# Reading an antibody interface on anaphase-promoting complex subunit 7

The surface covered by this antibody Fv joined the target's amino terminus to a stretch of short helices and loops, mixing hydrophobic side chains with polar ones. The target sequence came from salmonid anaphase-promoting complex subunit 7 and may be only one domain of it.

Target: MNVIDHVRDMAAAGLHSNVRIMSGLLLTMSNNNPELFSPSQKYQLLVYHADAIFHDKEYRNAACKYNMGTAAEESSQQNF

Starting design: VH: EVQLQQSGPVLVKPGASVKISCKASGYTIANHAMHWVRQSNGKSLEWIGRIVAIFGLISYKHNFKDKASLTVDKSSSTAYMELHSLTSEDSAVYYCARGQYKYWGQGTTLTVSS VL: QAVVTQESALTTSPGETVTLTCRSSTGALNPLTYPNWVQEKPDHLFTGLIAGTNRRLPGVPARFSGSLIGDKAALTITGAQTEDEAIYFCALEYGDTTVFGGGTKLTVL

Structure prediction before any mutation:
């Protein structure tokens, strides 16, 4: 199983913070040593990284609103 | 200094398998991509596949997925390409090339003859 | 099933500027096709020149440069030298695989 398969499996398991950290490190390595990943593999890492940031931000928004209580329109809101 | 030293010429019969080696010196083999490319009768280059051993990444051209198997032995600093079910159409000079094609092996001539 | 097309032959003179091109059958190139340029000198002496459209590899003379021009990748030799007589291949990335062009034989007279 290769390193991109591991990132995919973590994303499928909802481990968004782990995906964000690992894909970010791999992208940094790719920029420093461009031969490690094909352009398609680099693109896959970029997509996993962006999706993980989005989902991680949604978790933080939801957690922030929950911790602040129910004073606002909580039926559908996320807030920081 | 980076050098890639390939195994010597090979003459085999159709249906055989062969394993071509590419010994790397002057760098850590697992930390760079290794490509395999063939050239038939001085014609255009045909890309076969690539291995990036540190990440377990192996890619093959579609028509080589059942023909070639790429490995790296880190302890001997040697990349290998095994070619299976050989036919006369597989007769060519086979090259290993590092990373962005900066460094190439000297080539290994494979002749498949009845 | 991409086909990568290069000029079969070009002739130039010492001191002239010459541009070799590389076209994909799938359309215009972009940085994700990651054009590479490889030089083959006599007796199968291969070396890489340019990676990723325009990045000159270590030790490659400054007269070699790469670019995207229109829908093609280009290798430009500014002030060609007699030792630049060689065959030049481009390689394009498609997904996680690579396709080489047919090579351009450059003659320097």
């Amino acid at each position: 199983m290769n390193v991109i398969d591991h990132v995919r499996d973590m994303a499928a398991a909802g481990l968004h913070s782990n995906v964000r950290i690992m894909s970010g490190l791999l992208l940094t390595m790719s920029n420093n040593n461009p031969e490690l990943f094909s352009p398609s593999q680099k693109y896959q890492l970029l997509v996993y990284h962006a999706d993980a940031i989005f989902h991680d931000k949604e978790y933080r928004n939801a957690a922030c609103k929950y911790n602040m209580g129910t004073a606002a329109e909580e039926s559908s809101q996320q807030n920081f | 200094e980076v050098q890639l030293q390939q195994s010597g010429p090979v003459l085999v019969k159709p249906g055989a398998s062969v394993k071509i080696s590419c010994k790397a010196s002057g760098y850590t083999i697992a930390n760079h991509a290794m490509h395999w490319v063939r050239q038939s009768n001085g014609k255009s280059l045909e890309w076969i596949g690539r291995i990036v051993a540190i990440f377990g990444l192996i890619s093959y051209k579609h028509n080589f997925k059942d023909k070639a198997s790429l490995t790296v032995d880190k302890s001997s600093s040697t990349a290998y390409m095994e070619l299976h079910s050989l036919t006369s159409e597989d007769s060519a000079v086979y090259y290993c090339a590092r990373g962005q094609y900066k460094y190439w092996g000297q080539g290994t001539t494979l002749t498949v003859s009845s | 099933q991409a086909v990568v097309t290069q000029e079969s032959a070009l002739t130039t003179s010492p001191g002239e500027t010459v541009t070799l091109t590389c076209r994909s059958s799938t359309g215009a190139l972009n940085p994700l096709t990651y054009p590479n340029w490889v030089q083959e000198k006599p007796d199968h002496l291969f070396t890489g020149l340019i990676a990723g459209t325009n990045r000159r590899l270590p030790g490659v003379p400054a007269r070699f440069s790469g670019s995207l021009i229109g829908d093609k990748a280009a290798l430009t030799i500014t002030g060609a030298q007699t030792e630049d007589e060689a065959i030049y291949f481009c390689a394009l990335e498609y997904g996680d695989t690579t396709v080489f062009g047919g090579g351009t034989k450059l003659t320097v007279l």

All structures and binding outcomes here were computed, not measured. Numbering runs sequentially along each chain, and residues without a heavy-chain or light-chain label belong to the target.

At the start, heavy-chain His32 and Ala33 hydrogen-bonded to Glu35. Heavy-chain Val52, Phe55 and Leu57 covered a largely hydrophobic patch including Val3, Ile4, Leu36 and Phe37, while light-chain Tyr34 and Glu93 rested on Pro39. Each candidate was built on the baseline, the best design up to that point.

## 1. Heavy-chain 56 and light-chain 31

Checked in silico, heavy-chain glycine 56 to arginine with light-chain proline 31 to phenylalanine looked like an upgrade. In CDR-H2, the arginine packed against Asn2, which glycine had only grazed. In CDR-L1, the phenylalanine brushed Pro39, whereas proline had made no steady contact. Extra reach may have helped, though neither swap could be credited alone. Both entered the baseline.

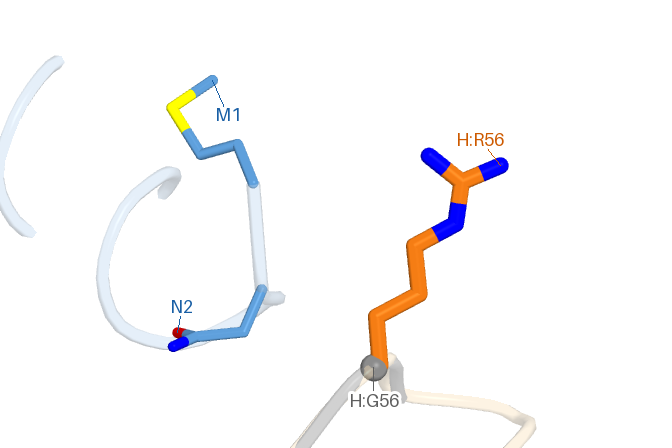
Heavy-chain glycine 56 to arginine near Met1 and Asn2, with the old side chain gray, the new one orange and target residues blue. Dashes in these pictures mark polar contacts in a single prediction; some don't hold up in repeat predictions, and the text doesn't count them.

## 2. Light-chain 34

The light-chain tyrosine 34 to arginine variant gained predicted strength over the baseline. Tyrosine had simply rested on Pro39. Arginine packed against Ser38 and Pro39 and hydrogen-bonded to the backbone of Pro34 and Phe37, probably because its guanidinium suits exposed carbonyls. Light-chain Asp96 also gained bonds to Ser38 and Gln41, while heavy-chain Asn31 lost a backbone bond to Asn33. The swap was kept.

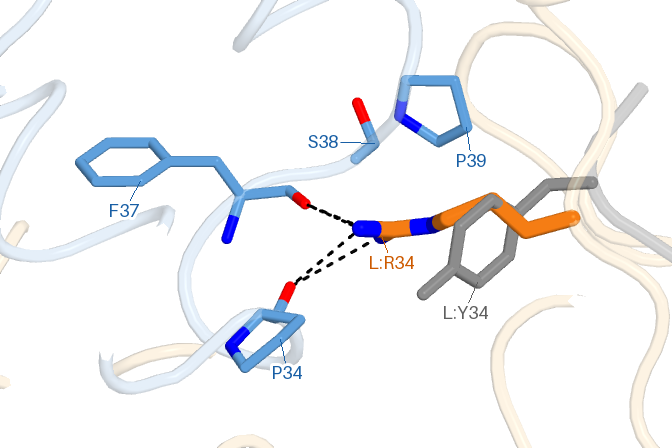
Light-chain tyrosine 34 to arginine beside Pro34, Phe37, Ser38 and Pro39.

## 3. Heavy-chain 54

The computed verdict on heavy-chain isoleucine 54 to leucine was essentially unchanged binding. Isoleucine had no steady contact and leucine only skimmed Met29, apparently too little to matter. The baseline stood.

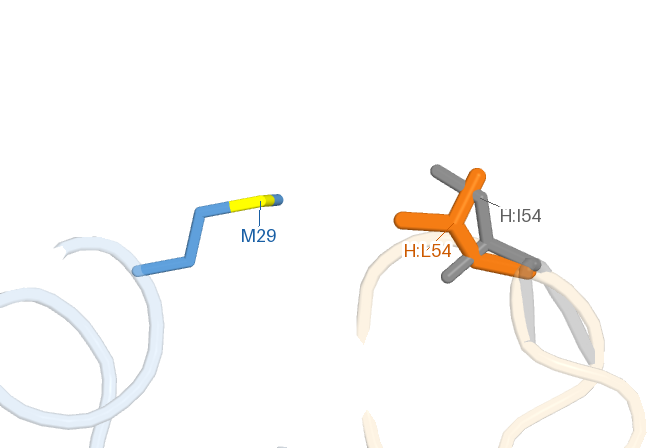
Heavy-chain isoleucine 54 to leucine near Met29.

## 4. Heavy-chain 31

Heavy-chain asparagine 31 to tyrosine was expected to leave the complex about as strong as before. Asparagine had grazed Leu36, and the larger ring merely grazed Asn33 as well, while heavy-chain Gln100 lost its packing on Glu35. The swap was not kept.

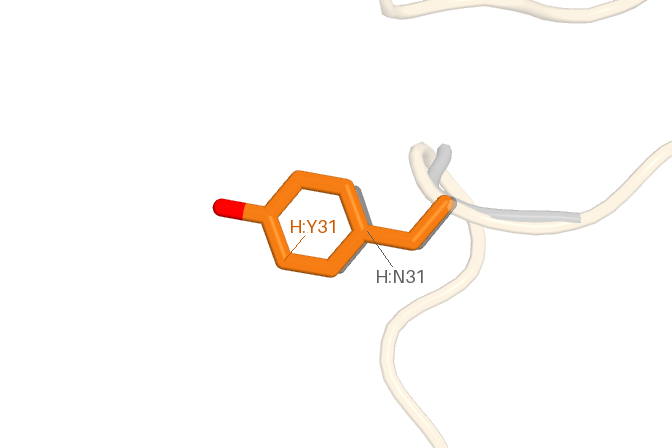
Heavy-chain asparagine 31 to tyrosine, with no target residue close enough to draw.

## 5. Light-chain 94

With light-chain tyrosine 94 to isoleucine, the binder was predicted to outbind the baseline. Neither residue held a steady contact with the target, so the contacts did not explain the gain, although an effect on the shape of CDR-L3 was conceivable. Isoleucine was carried forward.

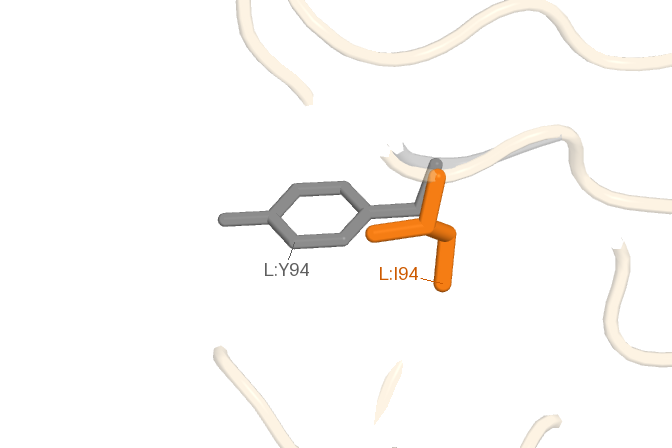
Light-chain tyrosine 94 to isoleucine, with no target residue near enough to show.

## 6. Light-chain 95

Applied to this binder, light-chain glycine 95 to glutamate was predicted to be highly detrimental. Glycine's backbone had hydrogen-bonded to Ser38 and the backbone of Ser40, but glutamate made no steady contact. Heavy-chain Arg50 and light-chain Asp96 lost their bonds to Gln41, and light-chain Phe31 left Tyr43, although light-chain Arg34 picked up packing on Ser38. This close approach probably left little room for a side chain. Glycine stayed.

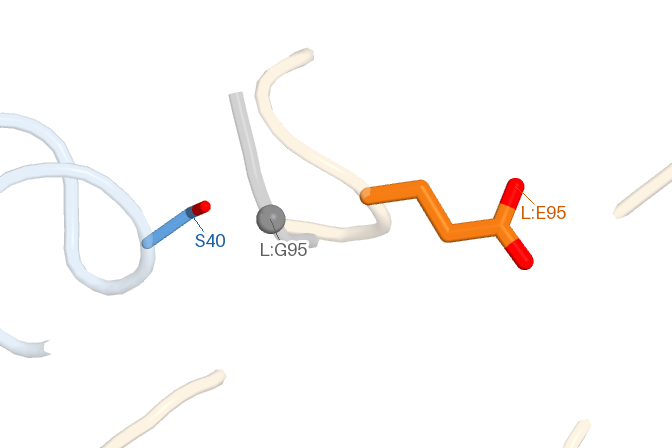
Light-chain glycine 95 to glutamate beside Ser40.

## 7. Heavy-chain 33 and light-chain 96

Modelled together, heavy-chain alanine 33 to valine and light-chain aspartate 96 to glutamate looked like a major downgrade. Valine still packed on Glu35 but lacked alanine's backbone bond to it. Heavy-chain His32 also let go of Glu35, though heavy-chain Gln100 gained a bond there. The longer glutamate only leaned on Gln41, giving up aspartate's bonds to Ser38 and Gln41, and heavy-chain Arg50 lost its Gln41 bond too. Either swap could have been responsible, and both were dropped.

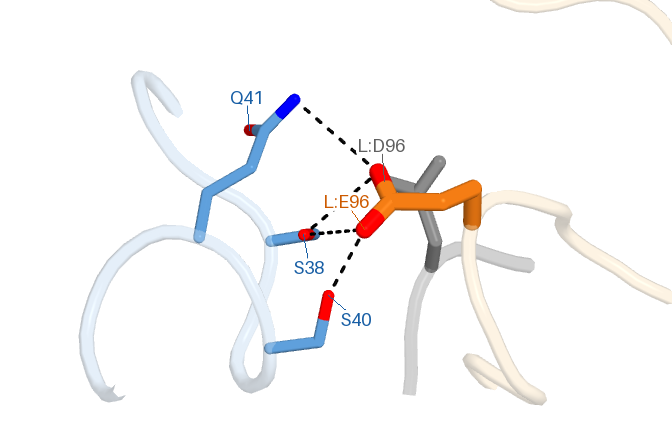
Light-chain aspartate 96 to glutamate near Ser38, Ser40 and Gln41.

## 8. Light-chain 31 and 34

The variant combining light-chain phenylalanine 31 to tyrosine and light-chain arginine 34 to serine lost much predicted strength against the baseline. Tyrosine did not keep phenylalanine's packing on Tyr43. Serine, presumably too short, kept none of arginine's contacts with Pro34, Phe37 and Pro39. The bonds from heavy-chain Arg50 to Gln41 and light-chain Gly95 to Ser40 also disappeared. The two effects could not be separated, and neither swap was retained.

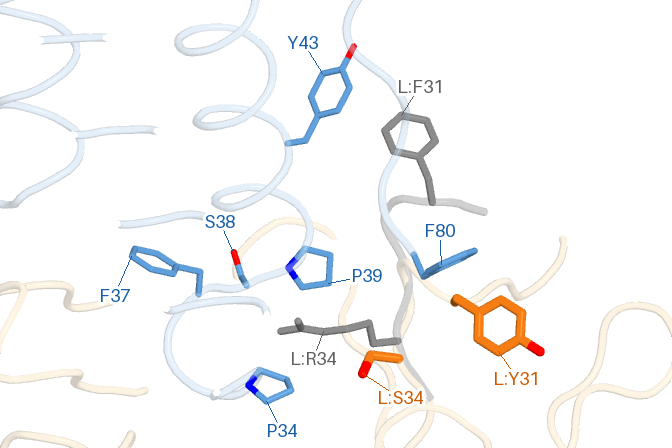
Light-chain arginine 34 to serine and phenylalanine 31 to tyrosine, with Pro34, Phe37, Ser38, Pro39, Tyr43 and Phe80.

## 9. Heavy-chain 57 and light-chain 96

The computed verdict on heavy-chain leucine 57 to valine with light-chain aspartate 96 to glutamate was sharply reduced binding. Leucine had spanned Asn2, Ile4, Phe37 and Gln41, while the shorter valine reached only Asn2. Glutamate again traded aspartate's hydrogen bonds for packing on Gln41, and light-chain Gly95 lost its bond to Ser40. Side-chain length plausibly mattered at both sites. The pair was set aside.

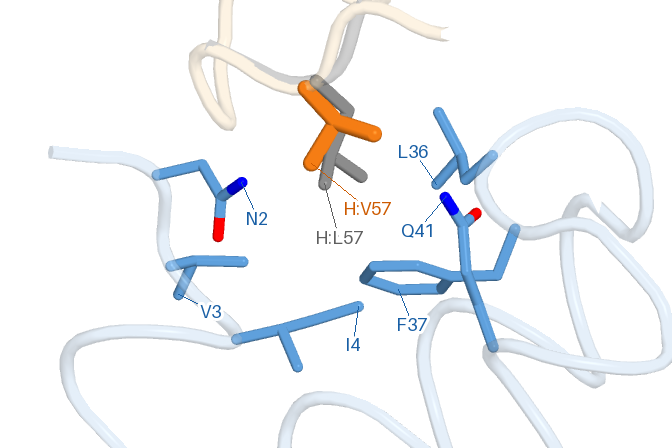
Heavy-chain leucine 57 to valine near Asn2, Val3, Ile4, Leu36, Phe37 and Gln41.

## 10. Light-chain 34

Light-chain arginine 34 to glutamine was expected to weaken the complex greatly. Glutamine still packed on Pro39 but made neither bond to the backbone of Pro34 and Phe37. Tyrosine and serine had lacked those bonds too, suggesting that they required arginine's reach and multiple donors. Arginine remained.

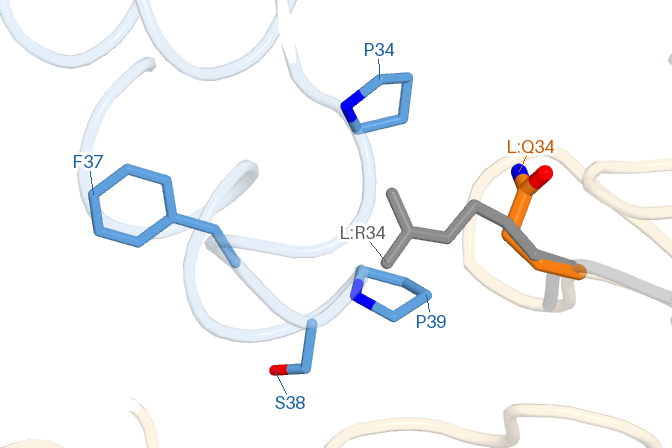
Light-chain arginine 34 to glutamine beside Pro34, Phe37, Ser38 and Pro39.

## 11. Heavy-chain 57 and 99

With heavy-chain leucine 57 to proline and heavy-chain glycine 99 to phenylalanine, the binder was predicted to fall far short of the baseline. The complex could not be modelled reliably, so no new contacts could be read. Proline might have distorted CDR-H2 where leucine had covered Ile4 and Phe37, or phenylalanine might have crowded CDR-H3 where glycine had skimmed Glu35. Both were discarded.

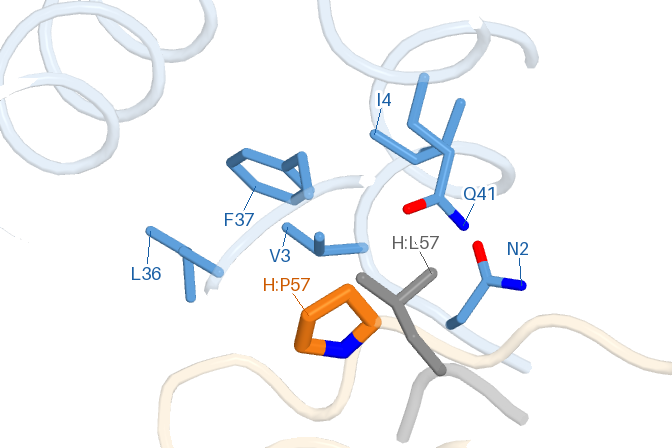
Heavy-chain leucine 57 to proline, with Asn2, Val3, Ile4, Leu36, Phe37 and Gln41.

## 12. Light-chain 93

Light-chain glutamate 93 to lysine was predicted to be very harmful to binding. Both residues packed on Pro39, but with lysine, heavy-chain Ala33 lost its hold on Glu35 and light-chain Gly95 its bond to Ser40. Reversing the charge may have unsettled the surrounding loops, perhaps by repelling light-chain Arg34. Glutamate was retained.

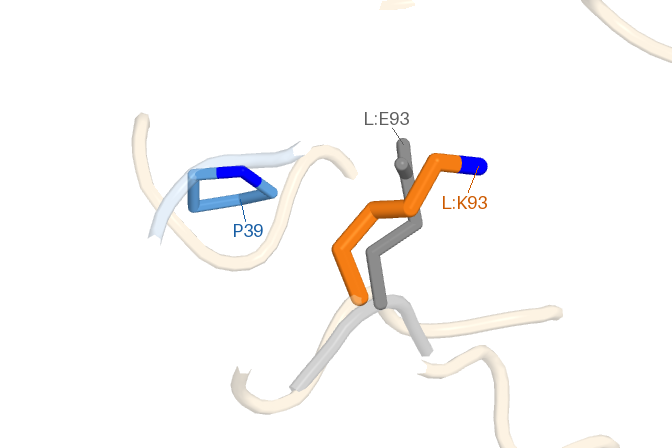
Light-chain glutamate 93 to lysine beside Pro39.

## 13. Light-chain 32

Checked in silico, light-chain leucine 32 to alanine looked like a downgrade. Leucine had packed against Tyr43, whereas alanine just brushed Pro39, and light-chain Phe31 lost Tyr43 as well. The two larger side chains probably covered that ring together. The baseline kept leucine.

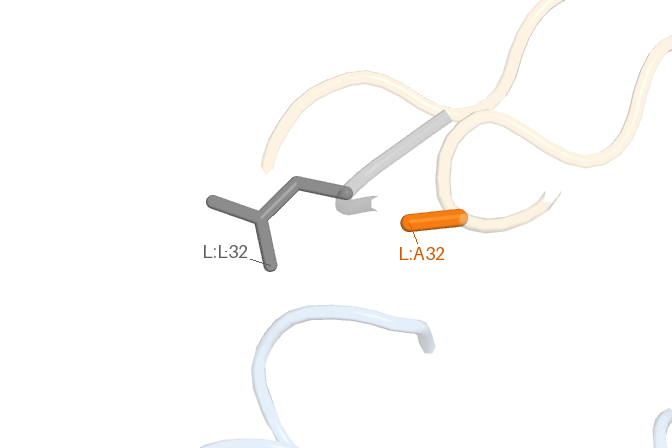
Light-chain leucine 32 to alanine, with the old binder laid onto the new pose and no target residue close enough to draw.

## 14. Heavy-chain 57 and light-chain 95

The variant carrying heavy-chain leucine 57 to serine and light-chain glycine 95 to isoleucine was far weaker than the baseline in the prediction. Serine hydrogen-bonded to Gln41 but surrendered leucine's broad packing. Isoleucine kept the backbone bond to Ser40 but lost the one to Ser38. Heavy-chain Arg56 also left Asn2, and light-chain Asp96 lost its Gln41 bond. Lost hydrophobic cover and crowding were both plausible causes. Neither swap was adopted.

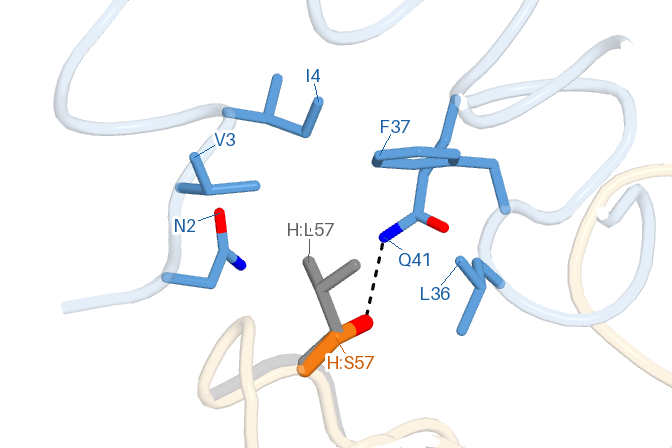
Heavy-chain leucine 57 to serine near Asn2, Val3, Ile4, Leu36, Phe37 and Gln41.

## 15. Heavy-chain 33

The computed verdict on heavy-chain alanine 33 to isoleucine was greatly reduced binding. Alanine had packed on Glu35 and bonded to it through the backbone, but isoleucine yielded no trustworthy model of the complex. Together with the valine candidate, this suggested too little room for a branched side chain. Alanine stayed.

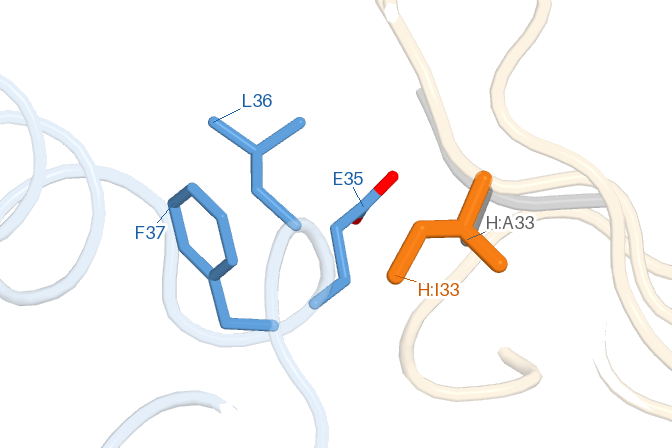
Heavy-chain alanine 33 to isoleucine, laid onto the earlier design's pose beside Glu35, Leu36 and Phe37.

## What the target wanted

The best design was candidate 5, carrying heavy-chain Arg56 and light-chain Phe31, Arg34 and Ile94. It was predicted to bind far better than the starting design, with a confidently modelled interface.

Final design: VH: EVQLQQSGPVLVKPGASVKISCKASGYTIANHAMHWVRQSNGKSLEWIGRIVAIFRLISYKHNFKDKASLTVDKSSSTAYMELHSLTSEDSAVYYCARGQYKYWGQGTTLTVSS VL: QAVVTQESALTTSPGETVTLTCRSSTGALNFLTRPNWVQEKPDHLFTGLIAGTNRRLPGVPARFSGSLIGDKAALTITGAQTEDEAIYFCALEIGDTTVFGGGTKLTVL

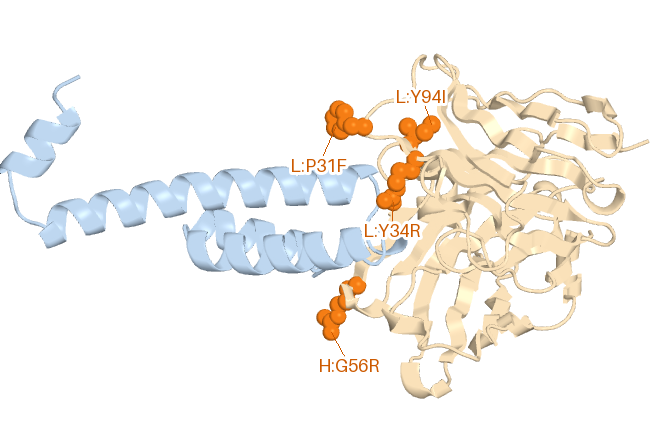
The final complex, with the target pale blue, the binder pale orange and side chains that differ from the start as orange spheres.

The predictions favored hydrophobic cover at two sites. Heavy-chain Val52, Phe55 and Leu57 covered the patch around Leu36 and Phe37, with heavy-chain Arg56 on Asn2 at its edge. Phenylalanine was never varied at that patch, but it spanned Val3 to Leu26, Met29, Leu36 and Phe37 and bonded to the Val3 backbone. Light-chain Phe31 and Leu32 covered Tyr43.

Elsewhere they favored closely fitted hydrogen bonds: light-chain Arg34 to the Pro34 and Phe37 backbone, light-chain Asp96 to Ser38 and Gln41, and heavy-chain Arg50 to Gln41. Small residues at heavy-chain 33 and light-chain 95 seemed to let the backbone reach Glu35, Ser38 and Ser40, with heavy-chain His32 also holding Glu35. Light-chain 93 did better acidic, and light-chain 94 as isoleucine, for reasons that remained unclear.

They disfavored enlarging those two small residues, replacing light-chain Arg34, trimming light-chain Leu32 or reversing the charge at light-chain 93. Replacing heavy-chain Leu57 or lengthening light-chain Asp96 also looked unfavorable, though these were only tested alongside other swaps.